Designing a nanobody against the RCK C-terminal domain of TrkA

The starting design is a 119-residue nanobody set against the RCK C-terminal domain of TrkA, a potassium uptake protein from Halomonas elongata. Every structure and outcome here is computed, with nothing measured at the bench.

Target sequence: VNVHSLRRGAAEAIEAIAHGDTQSSKVVGRAIGDIDLPSGTTIGAVVRGKEVLIAHDDVVVESGDHVILFVIDKRRIRDVERLFQV

Starting nanobody: QVQLQESGGGLVQAGGSLRLSCAASGSISSFNKVGWYRQAPGKLRELVAAIYRRGNTDYADSVKGRFTISRDNAKNTVYLQMNSLKAEDTAVYYCNARRSSGFSTDKYWGQGTQVTVSS

Co-folded model of the target and the binder:
Amino acid sequence: VNVHSLRRGAAEAIEAIAHGDTQSSKVVGRAIGDIDLPSGTTIGAVVRGKEVLIAHDDVVVESGDHVILFVIDKRRIRDVERLFQV
Amino acid sequence: QVQLQESGGGLVQAGGSLRLSCAASGSISSFNKVGWYRQAPGKLRELVAAIYRRGNTDYADSVKGRFTISRDNAKNTVYLQMNSLKAEDTAVYYCNARRSSGFSTDKYWGQGTQVTVSS
């Protein structure tokens, strides 16, 4: 997970890479609207190869995707890490 | 304001079955996640099962294969079918619904229904 601080730590931008498959991952194979995000967290974009997908609720995350999240409480970063663990 | 009302709890012998219902006063399809949580005396509240808007489900390891969550959008009701009940399933079961928009999350809780499994 890569973390980028915004506005002197008021929020964090996080890049997480989706690994695994629909059996091992809580993220792969799920539409964004069905991902159990920590409180104060939202997905902004999905980077797939050279494409950037705007994070609509219907976008399905695939293995290898780089998911861009915003977190307003840096204490939730650990929860994001757990969400993307296989 | 959305209200959630649980029903279907009670006393049951080990090995038995119960079906819990969570009826919503508004459209259940507007929620990202509807789930069942339970809390036994002296323990923290834990997630038992959840169903998401597009049909994905999650289960606690302790209930996999025994419990099934399902949803009837026309009746605005979420169900928890509990089979092969064990004494350790004894708890108050709560329905929870979550609606998220951007960073905001609205959470709604029912009052709970007691499930008691006798051995």

Residues are numbered sequentially along each chain, without an antibody scheme, and belong to the binder unless marked as the target's.

In CDR2, Y52, R54 and N56 gather around target D34. R54 also forms a salt bridge with target D58, while the binder's own D58 pairs with target R30. K33 in CDR1 and R98 in CDR3 both bridge to target D36. F103, also in CDR3, rests on target G40, T41, T42, F70 and I72. Each step edits the working design, the best one so far.

1. Should R53N, T57Q, D58W and R98N, made together, be avoided? Yes, predicted binding drops sharply, and the variant finds no reliable pose. R53 and T57 only graze the target, but D58 and R98 form salt bridges to target R30 and D36. Neutral replacements cannot keep those charge pairs, a plausible cause of the loss.

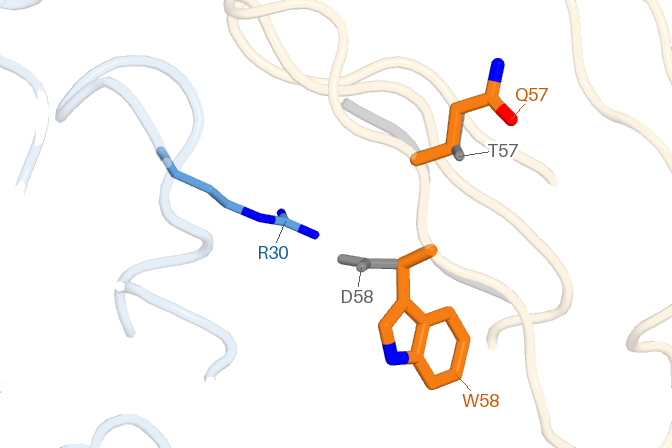
D58W and T57Q are overlaid on the earlier pose near target R30, with old side chains gray, new ones orange and target residues blue. Here and below, any dashes link polar atoms that lie close in one sampled model; some don't hold up in repeat predictions, and the text doesn't count them.

2. What's the verdict on R54Y, R98K and T105V? Unfavourable, with much weaker predicted binding and no dependable pose. Tyrosine gives up R54's salt bridge to target D58, lysine shortens the positive side chain facing target D36, and T105 has no lasting contact to lose. This condemns the combination on this background, without singling out any edit.

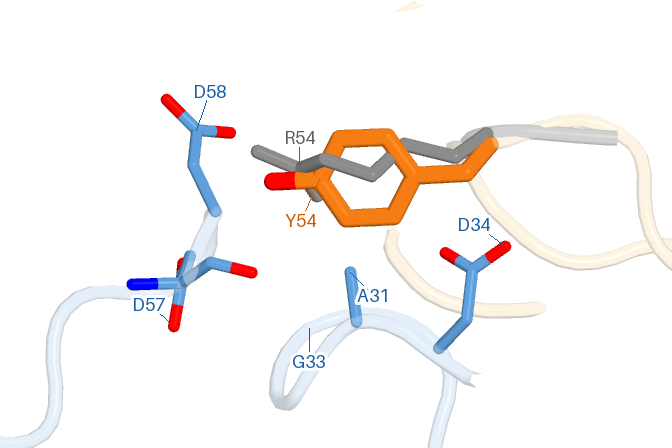
R54Y is overlaid on the earlier pose by target G33, D34, D57 and D58.

3. Do N56S, R98K and S104V undermine what the working design does well? No, they build on it, and predicted binding improves. The smaller S56 keeps asparagine's hydrogen bonding to target D34, though it no longer leans on target R30. K98 retains the salt bridge to target D36 and adds a hydrogen bond to the backbone of target L37, which may help. Position 104 makes no lasting contact either way. All three edits enter the working design.

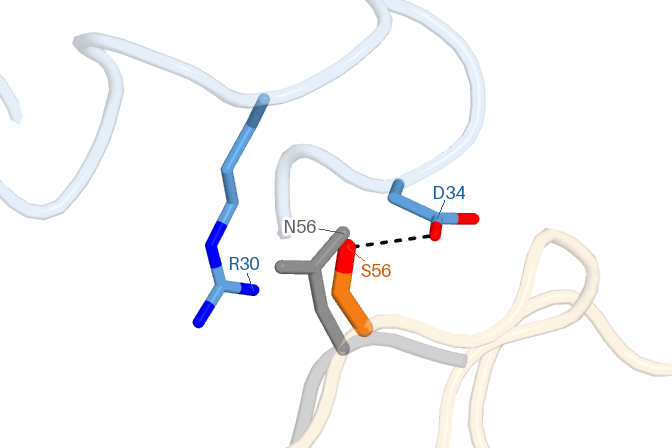
N56S is shown with target R30 and D34.

4. Would Y52M, R53K, R54Y and D58N hurt the binder's grip? Yes, they are predicted to weaken it greatly, leaving no trustworthy pose. The set takes the Y52 ring away from target D34 and D36 and removes the charges that pair with target D58 and R30. That may be too much for CDR2 to lose at once.

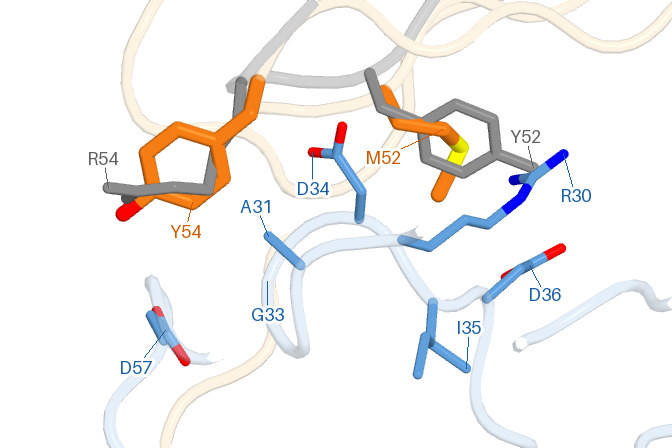
R54Y and Y52M are shown near target G33, D34, D36 and D57.

5. Should S30I with R54Y be avoided? No, the pair boosts predicted binding and is carried forward. Y54 loses the salt bridge to target D58 but keeps the backbone hydrogen bond to target D34, and its ring spreads over target A31 and G33 as well as D34, D57 and D58. Neighbouring R53 gains a salt bridge to target D57. Since position 30 stays off the interface, the broader fit of Y54 is the likelier cause. R54Y also appears in steps 2 and 4, so an edit's company evidently matters.

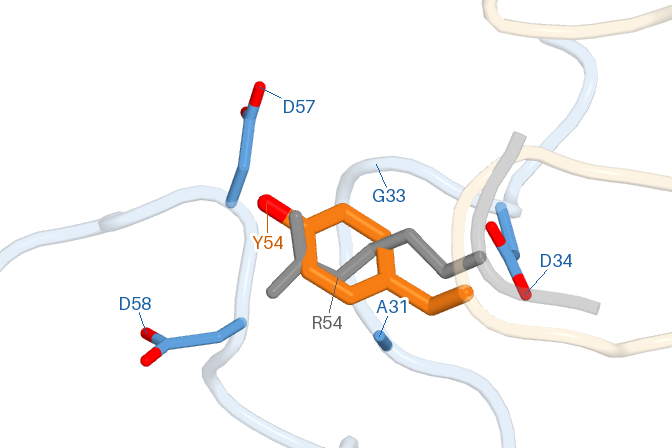
R54Y is shown with target A31, G33, D34, D57 and D58.

6. What's the verdict on Y54F and G102S? Unfavourable: predicted binding falls steeply. F54 reproduces the tyrosine's contacts, and S102 loses only glycine's light touch on target T41 and T42, so the contacts hardly explain it. The missing hydroxyl may matter, or the loop may need glycine's flexibility beside F103.

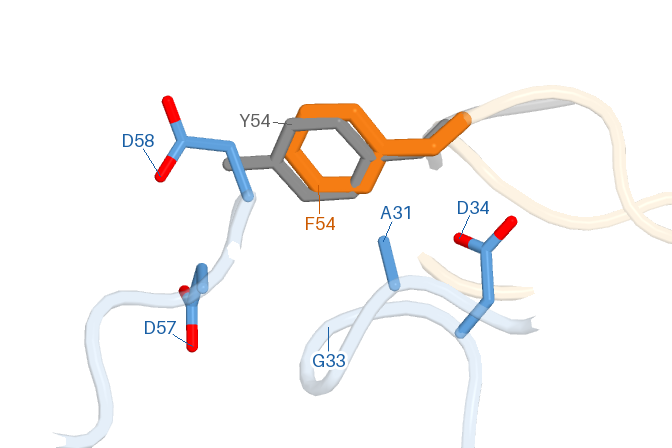
Y54F is shown with target A31, G33, D34, D57 and D58.

7. Do T57I, S100N, S101T and T105V undermine the working design? No, predicted binding improves, and all four are kept. V105, which trades a hydroxyl for a methyl, settles against target S39 where threonine only brushed it. N100 just reaches target I35, I57 still skims target R30, and T101 makes no lasting contact. Elsewhere, N32 gains a hydrogen bond to the backbone of target G33, while Y52 loses contact with target D36, R53 its bridge to target D57, and K98 its bond to target L37. The gain may reflect a small resettling of the whole interface.

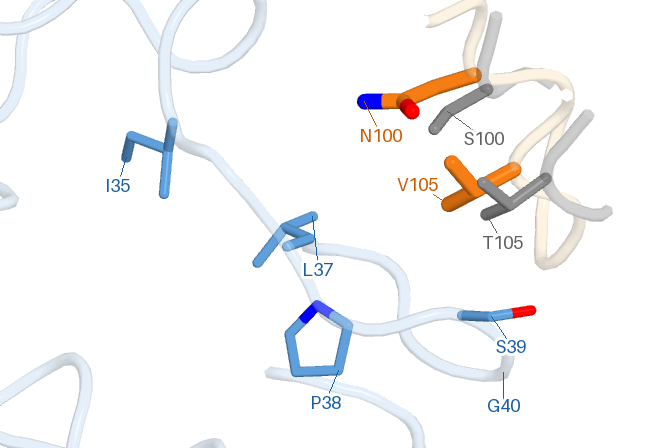
T105V and S100N are shown near target I35, P38 and S39.

8. Would I30R and F31L hurt the grip? No, predicted binding holds about steady. Neither CDR1 position has a lasting target contact before or after, which probably explains why even a new charge is tolerated. With no gain, the edits are not kept.

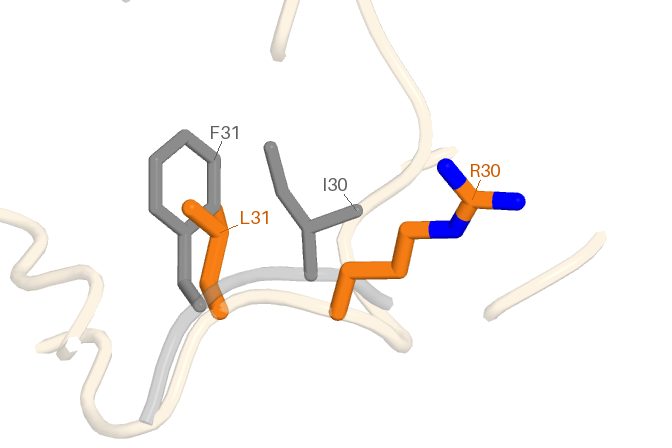
I30R and F31L are shown, with no target residue close enough to draw.

9. Should I30S, S56H and V105I be avoided? Yes, as a set: predicted binding plunges and the pose becomes uncertain. I30S restores a starting residue outside the interface. S56, however, now nestles against target R30 and D34, hydrogen bonding to the latter, and a histidine ring may not fit there. Isoleucine also adds bulk by target S39.

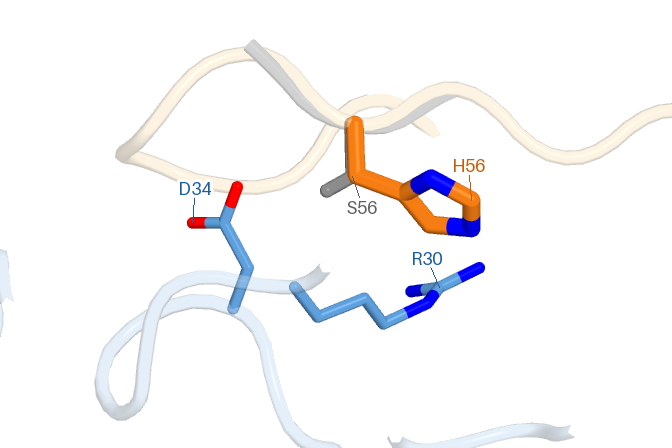
S56H is overlaid on the earlier pose by target R30 and D34.

10. What's the verdict on R53Y, S56K and F103M? Unfavourable, with far weaker predicted binding and no settled pose. R53's backbone bonds to target D34, lysine puts a long positive chain near target R30, and methionine replaces the ring lying on target T41, T42, F70 and I72. Both halves of the interface change, so the blame cannot be divided.

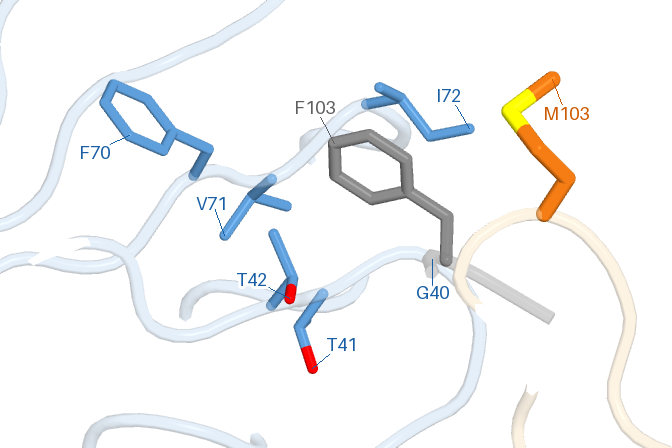
F103M is overlaid on the earlier pose by target T41, T42, F70 and I72.

11. Do N32Y, Y52E, N100P and V105A undermine the working design? Yes, severely in the prediction, which yields no clear pose. Glutamate puts a negative charge where Y52 meets target D34, inviting repulsion. Tyrosine may disrupt N32's bond to target G33, proline constrains CDR3, and alanine offers target S39 less surface.

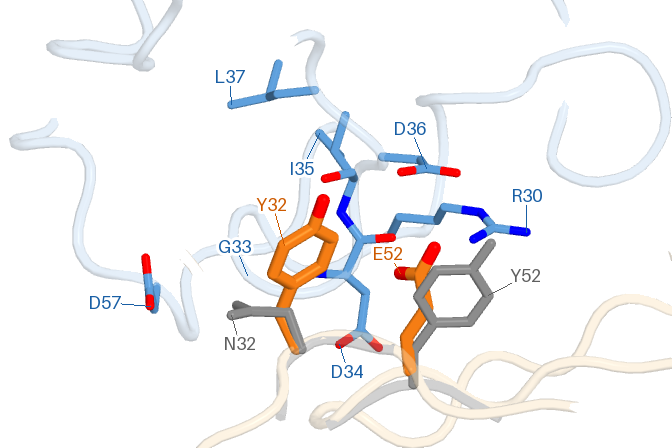
N32Y and Y52E are overlaid on the earlier pose by target G33, D34 and D36.

12. Would Y52K, Y54E and I57L hurt the grip? Yes, modelled binding is far weaker, with no reliable placement. I57L is a mild change at the edge, by target R30. The other edits strip both rings from around target D34, and E54 would face the acidic target D57 and D58. Lysine at 52 suits the local charge, yet does not rescue the set.

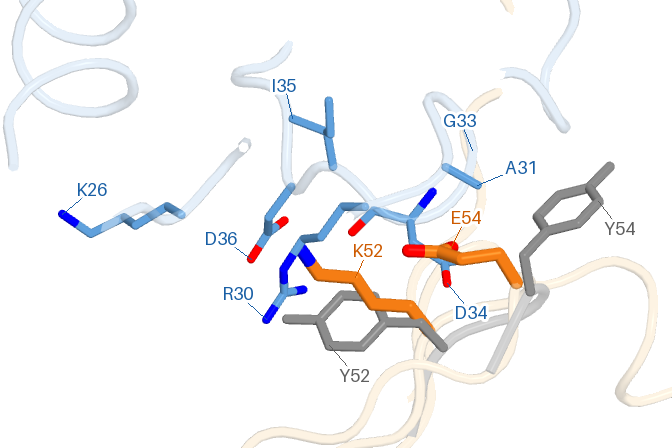
Y54E and Y52K are overlaid on the earlier pose by target A31, G33, D34 and D36.

13. Should Y52P, R53Y, S56D and F103S be avoided? Yes, predicted binding collapses, along with any firm pose. Proline could distort the CDR2 backbone that holds target D34, aspartate at 56 sets like charges together, and serine is too small to cover target F70 and I72.

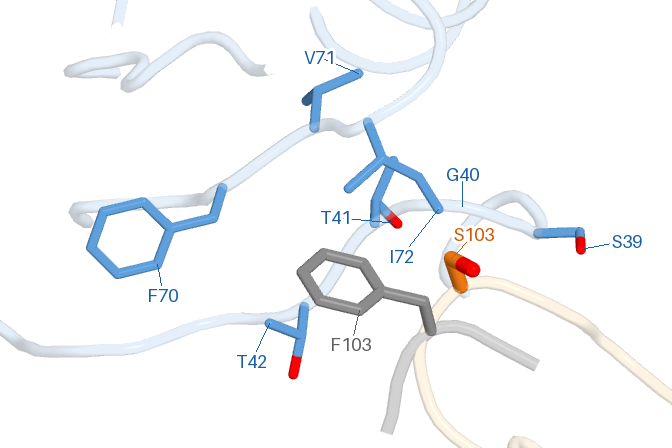
F103S is overlaid on the earlier pose by target T41, T42, F70 and I72.

14. What's the verdict on G55Q, K98R, F103V and V104T? Unfavourable, with a large predicted loss. Q55 keeps the backbone hydrogen bond to target D34, but R98 only grazes target D36, without the salt bridge. V103 loses the backbone bond to target G40 and the contacts with target T41, T42, F70 and I72, merely skimming target S39 and G40; T104 brushes target S39. CDR3 appears to have largely let go.

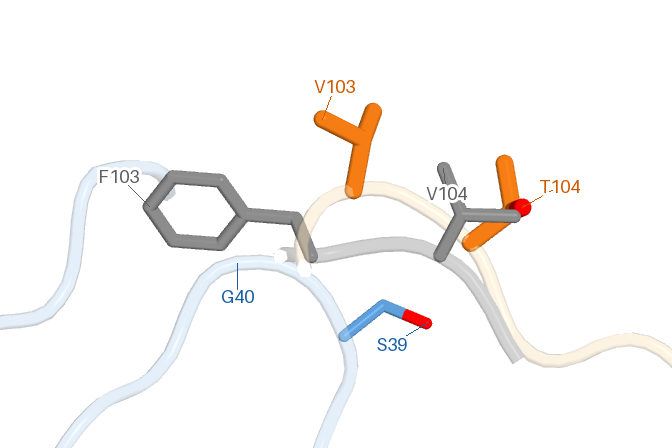
F103V and V104T are shown by target S39 and G40, with the old binder overlaid on the new pose.

15. Do Y52L, Y54F and N100D undermine the working design? Yes, predicted binding is much poorer and the pose is unresolved. Leucine replaces a flat ring against target D34, position 54 again loses its hydroxyl, and D100 brings negative charge near target I35, between two target aspartates. Any of these could contribute.

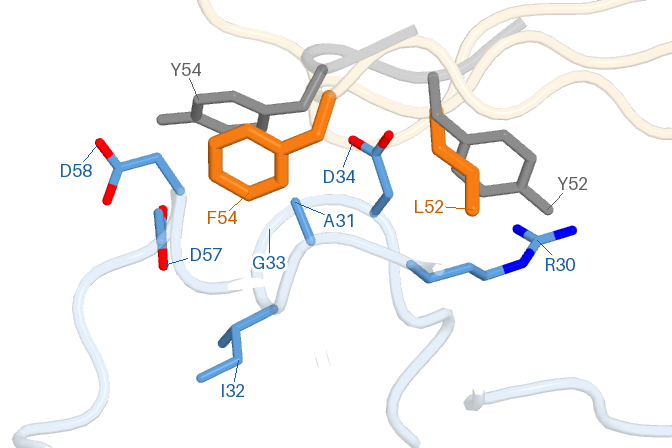
Y54F and Y52L are overlaid on the earlier pose by target G33, D34, D57 and D58.

16. Would G102T and F103M hurt the grip? Yes, predicted binding weakens greatly. M103 keeps the backbone bond to target G40 and still lies on target T41, T42 and I72, but misses target F70. T102 loses glycine's slight contact with target T41 and T42. The lost aromatic pairing may matter, as may a stiffer loop.

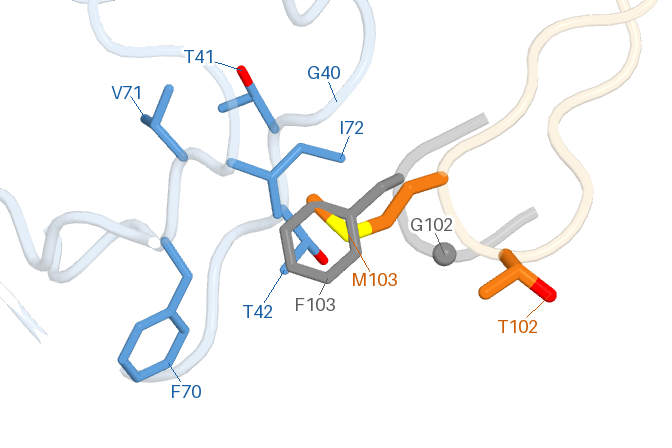
F103M and G102T are shown with target T41, T42, F70 and I72.

17. Should G102R with F103Y be avoided? Yes, predicted binding drops heavily. Neither new residue holds a contact, so the patch around target F70 is vacated. V105 leaves target S39 and N32 loses its bond to target G33, which a new hydrogen bond from Y52 to target D36 does not offset. Either the added hydroxyl or the bulky arginine could be displacing the loop.

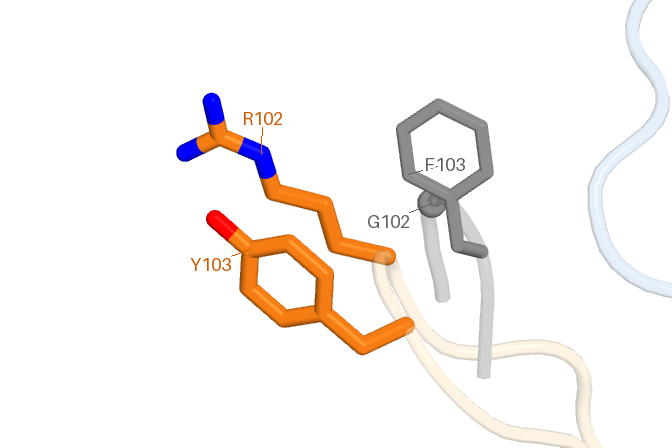
F103Y and G102R are shown with the old binder overlaid on the new pose and no target residue close enough to draw.

18. What's the verdict on Y52N, G55D and F103G? Unfavourable: predicted binding is far lower, with no convincing pose. The rings against target D34 and F70 both disappear, and an acid lands at 55, whose backbone bonds to the negatively charged target D34. Both anchors probably suffer.

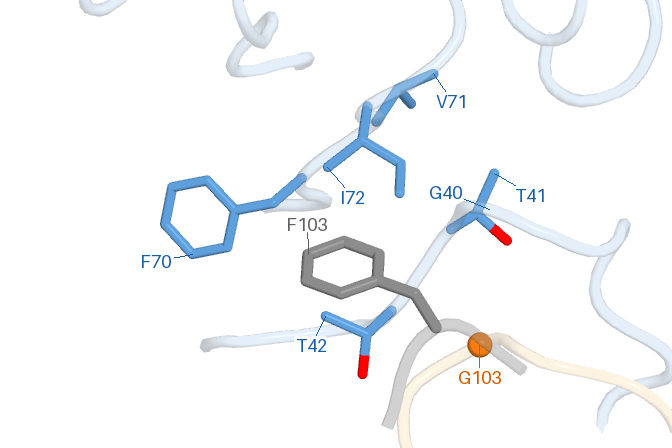
F103G is overlaid on the earlier pose by target T41, T42, F70 and I72.

19. Do R53Y, D58I and F103W undermine the working design? Yes, the predicted loss is large, and no pose is secure. Isoleucine cannot keep the salt bridge to target R30, R53Y removes a positive charge near target D34, and tryptophan may be too large for the site by target F70 and I72.

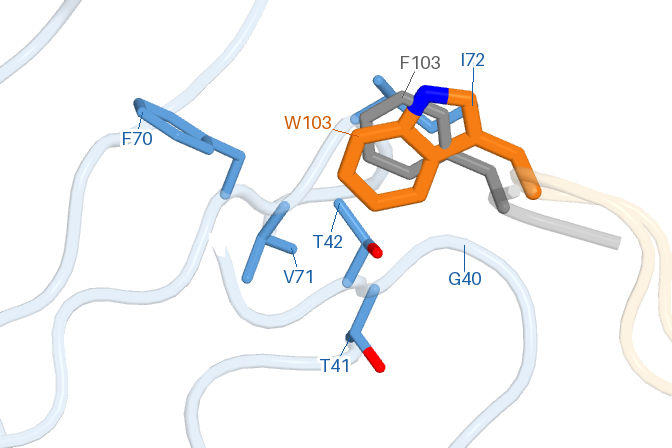
F103W is overlaid on the earlier pose by target T41, T42, F70 and I72.

The best design overall comes from step 7 and carries S30I, R54Y, N56S, T57I, R98K, S100N, S101T, S104V and T105V. It has a confidently modelled interface and is predicted to bind far better than the start. It includes all three edits of step 2, which fare badly on the starting background.

Final nanobody: QVQLQESGGGLVQAGGSLRLSCAASGSISIFNKVGWYRQAPGKLRELVAAIYRYGSIDYADSVKGRFTISRDNAKNTVYLQMNSLKAEDTAVYYCNAKRNTGFVVDKYWGQGTQVTVSS

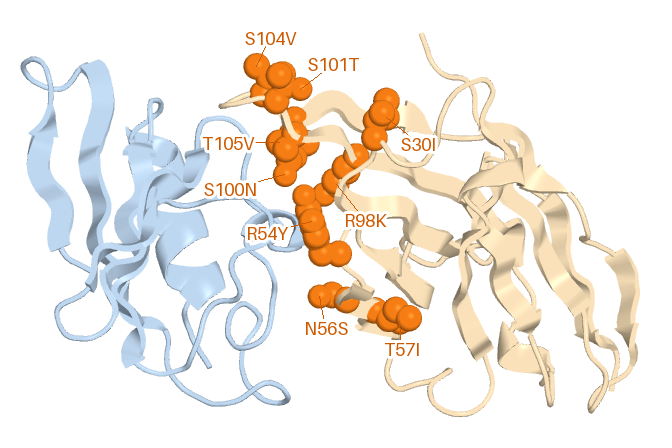
The whole final complex is shown with the target pale blue, the binder pale orange and side chains that differ from the start as orange spheres.

So what does this target want? The predictions favour a CDR2 wrapped around target D34, with backbone hydrogen bonds from positions 53 to 56, tyrosines at 52 and 54, and a small hydrogen-bonding serine at 56. Around it they favour matching charges, K33 and K98 for target D36 and the binder's D58 for target R30, plus N32 bonding to target G33. In CDR3 they favour phenylalanine at 103 on target T41, T42, F70 and I72, with glycine before it and valine at 105 against target S39. Positions 30 and 31 appear tolerant.

The predictions argue against acids near target D34, bulky residues at 56, and replacing Y52, R53, D58, G102 or F103. Because every step changes several residues, these cautions rest on recurring patterns, and none is proven for a single edit.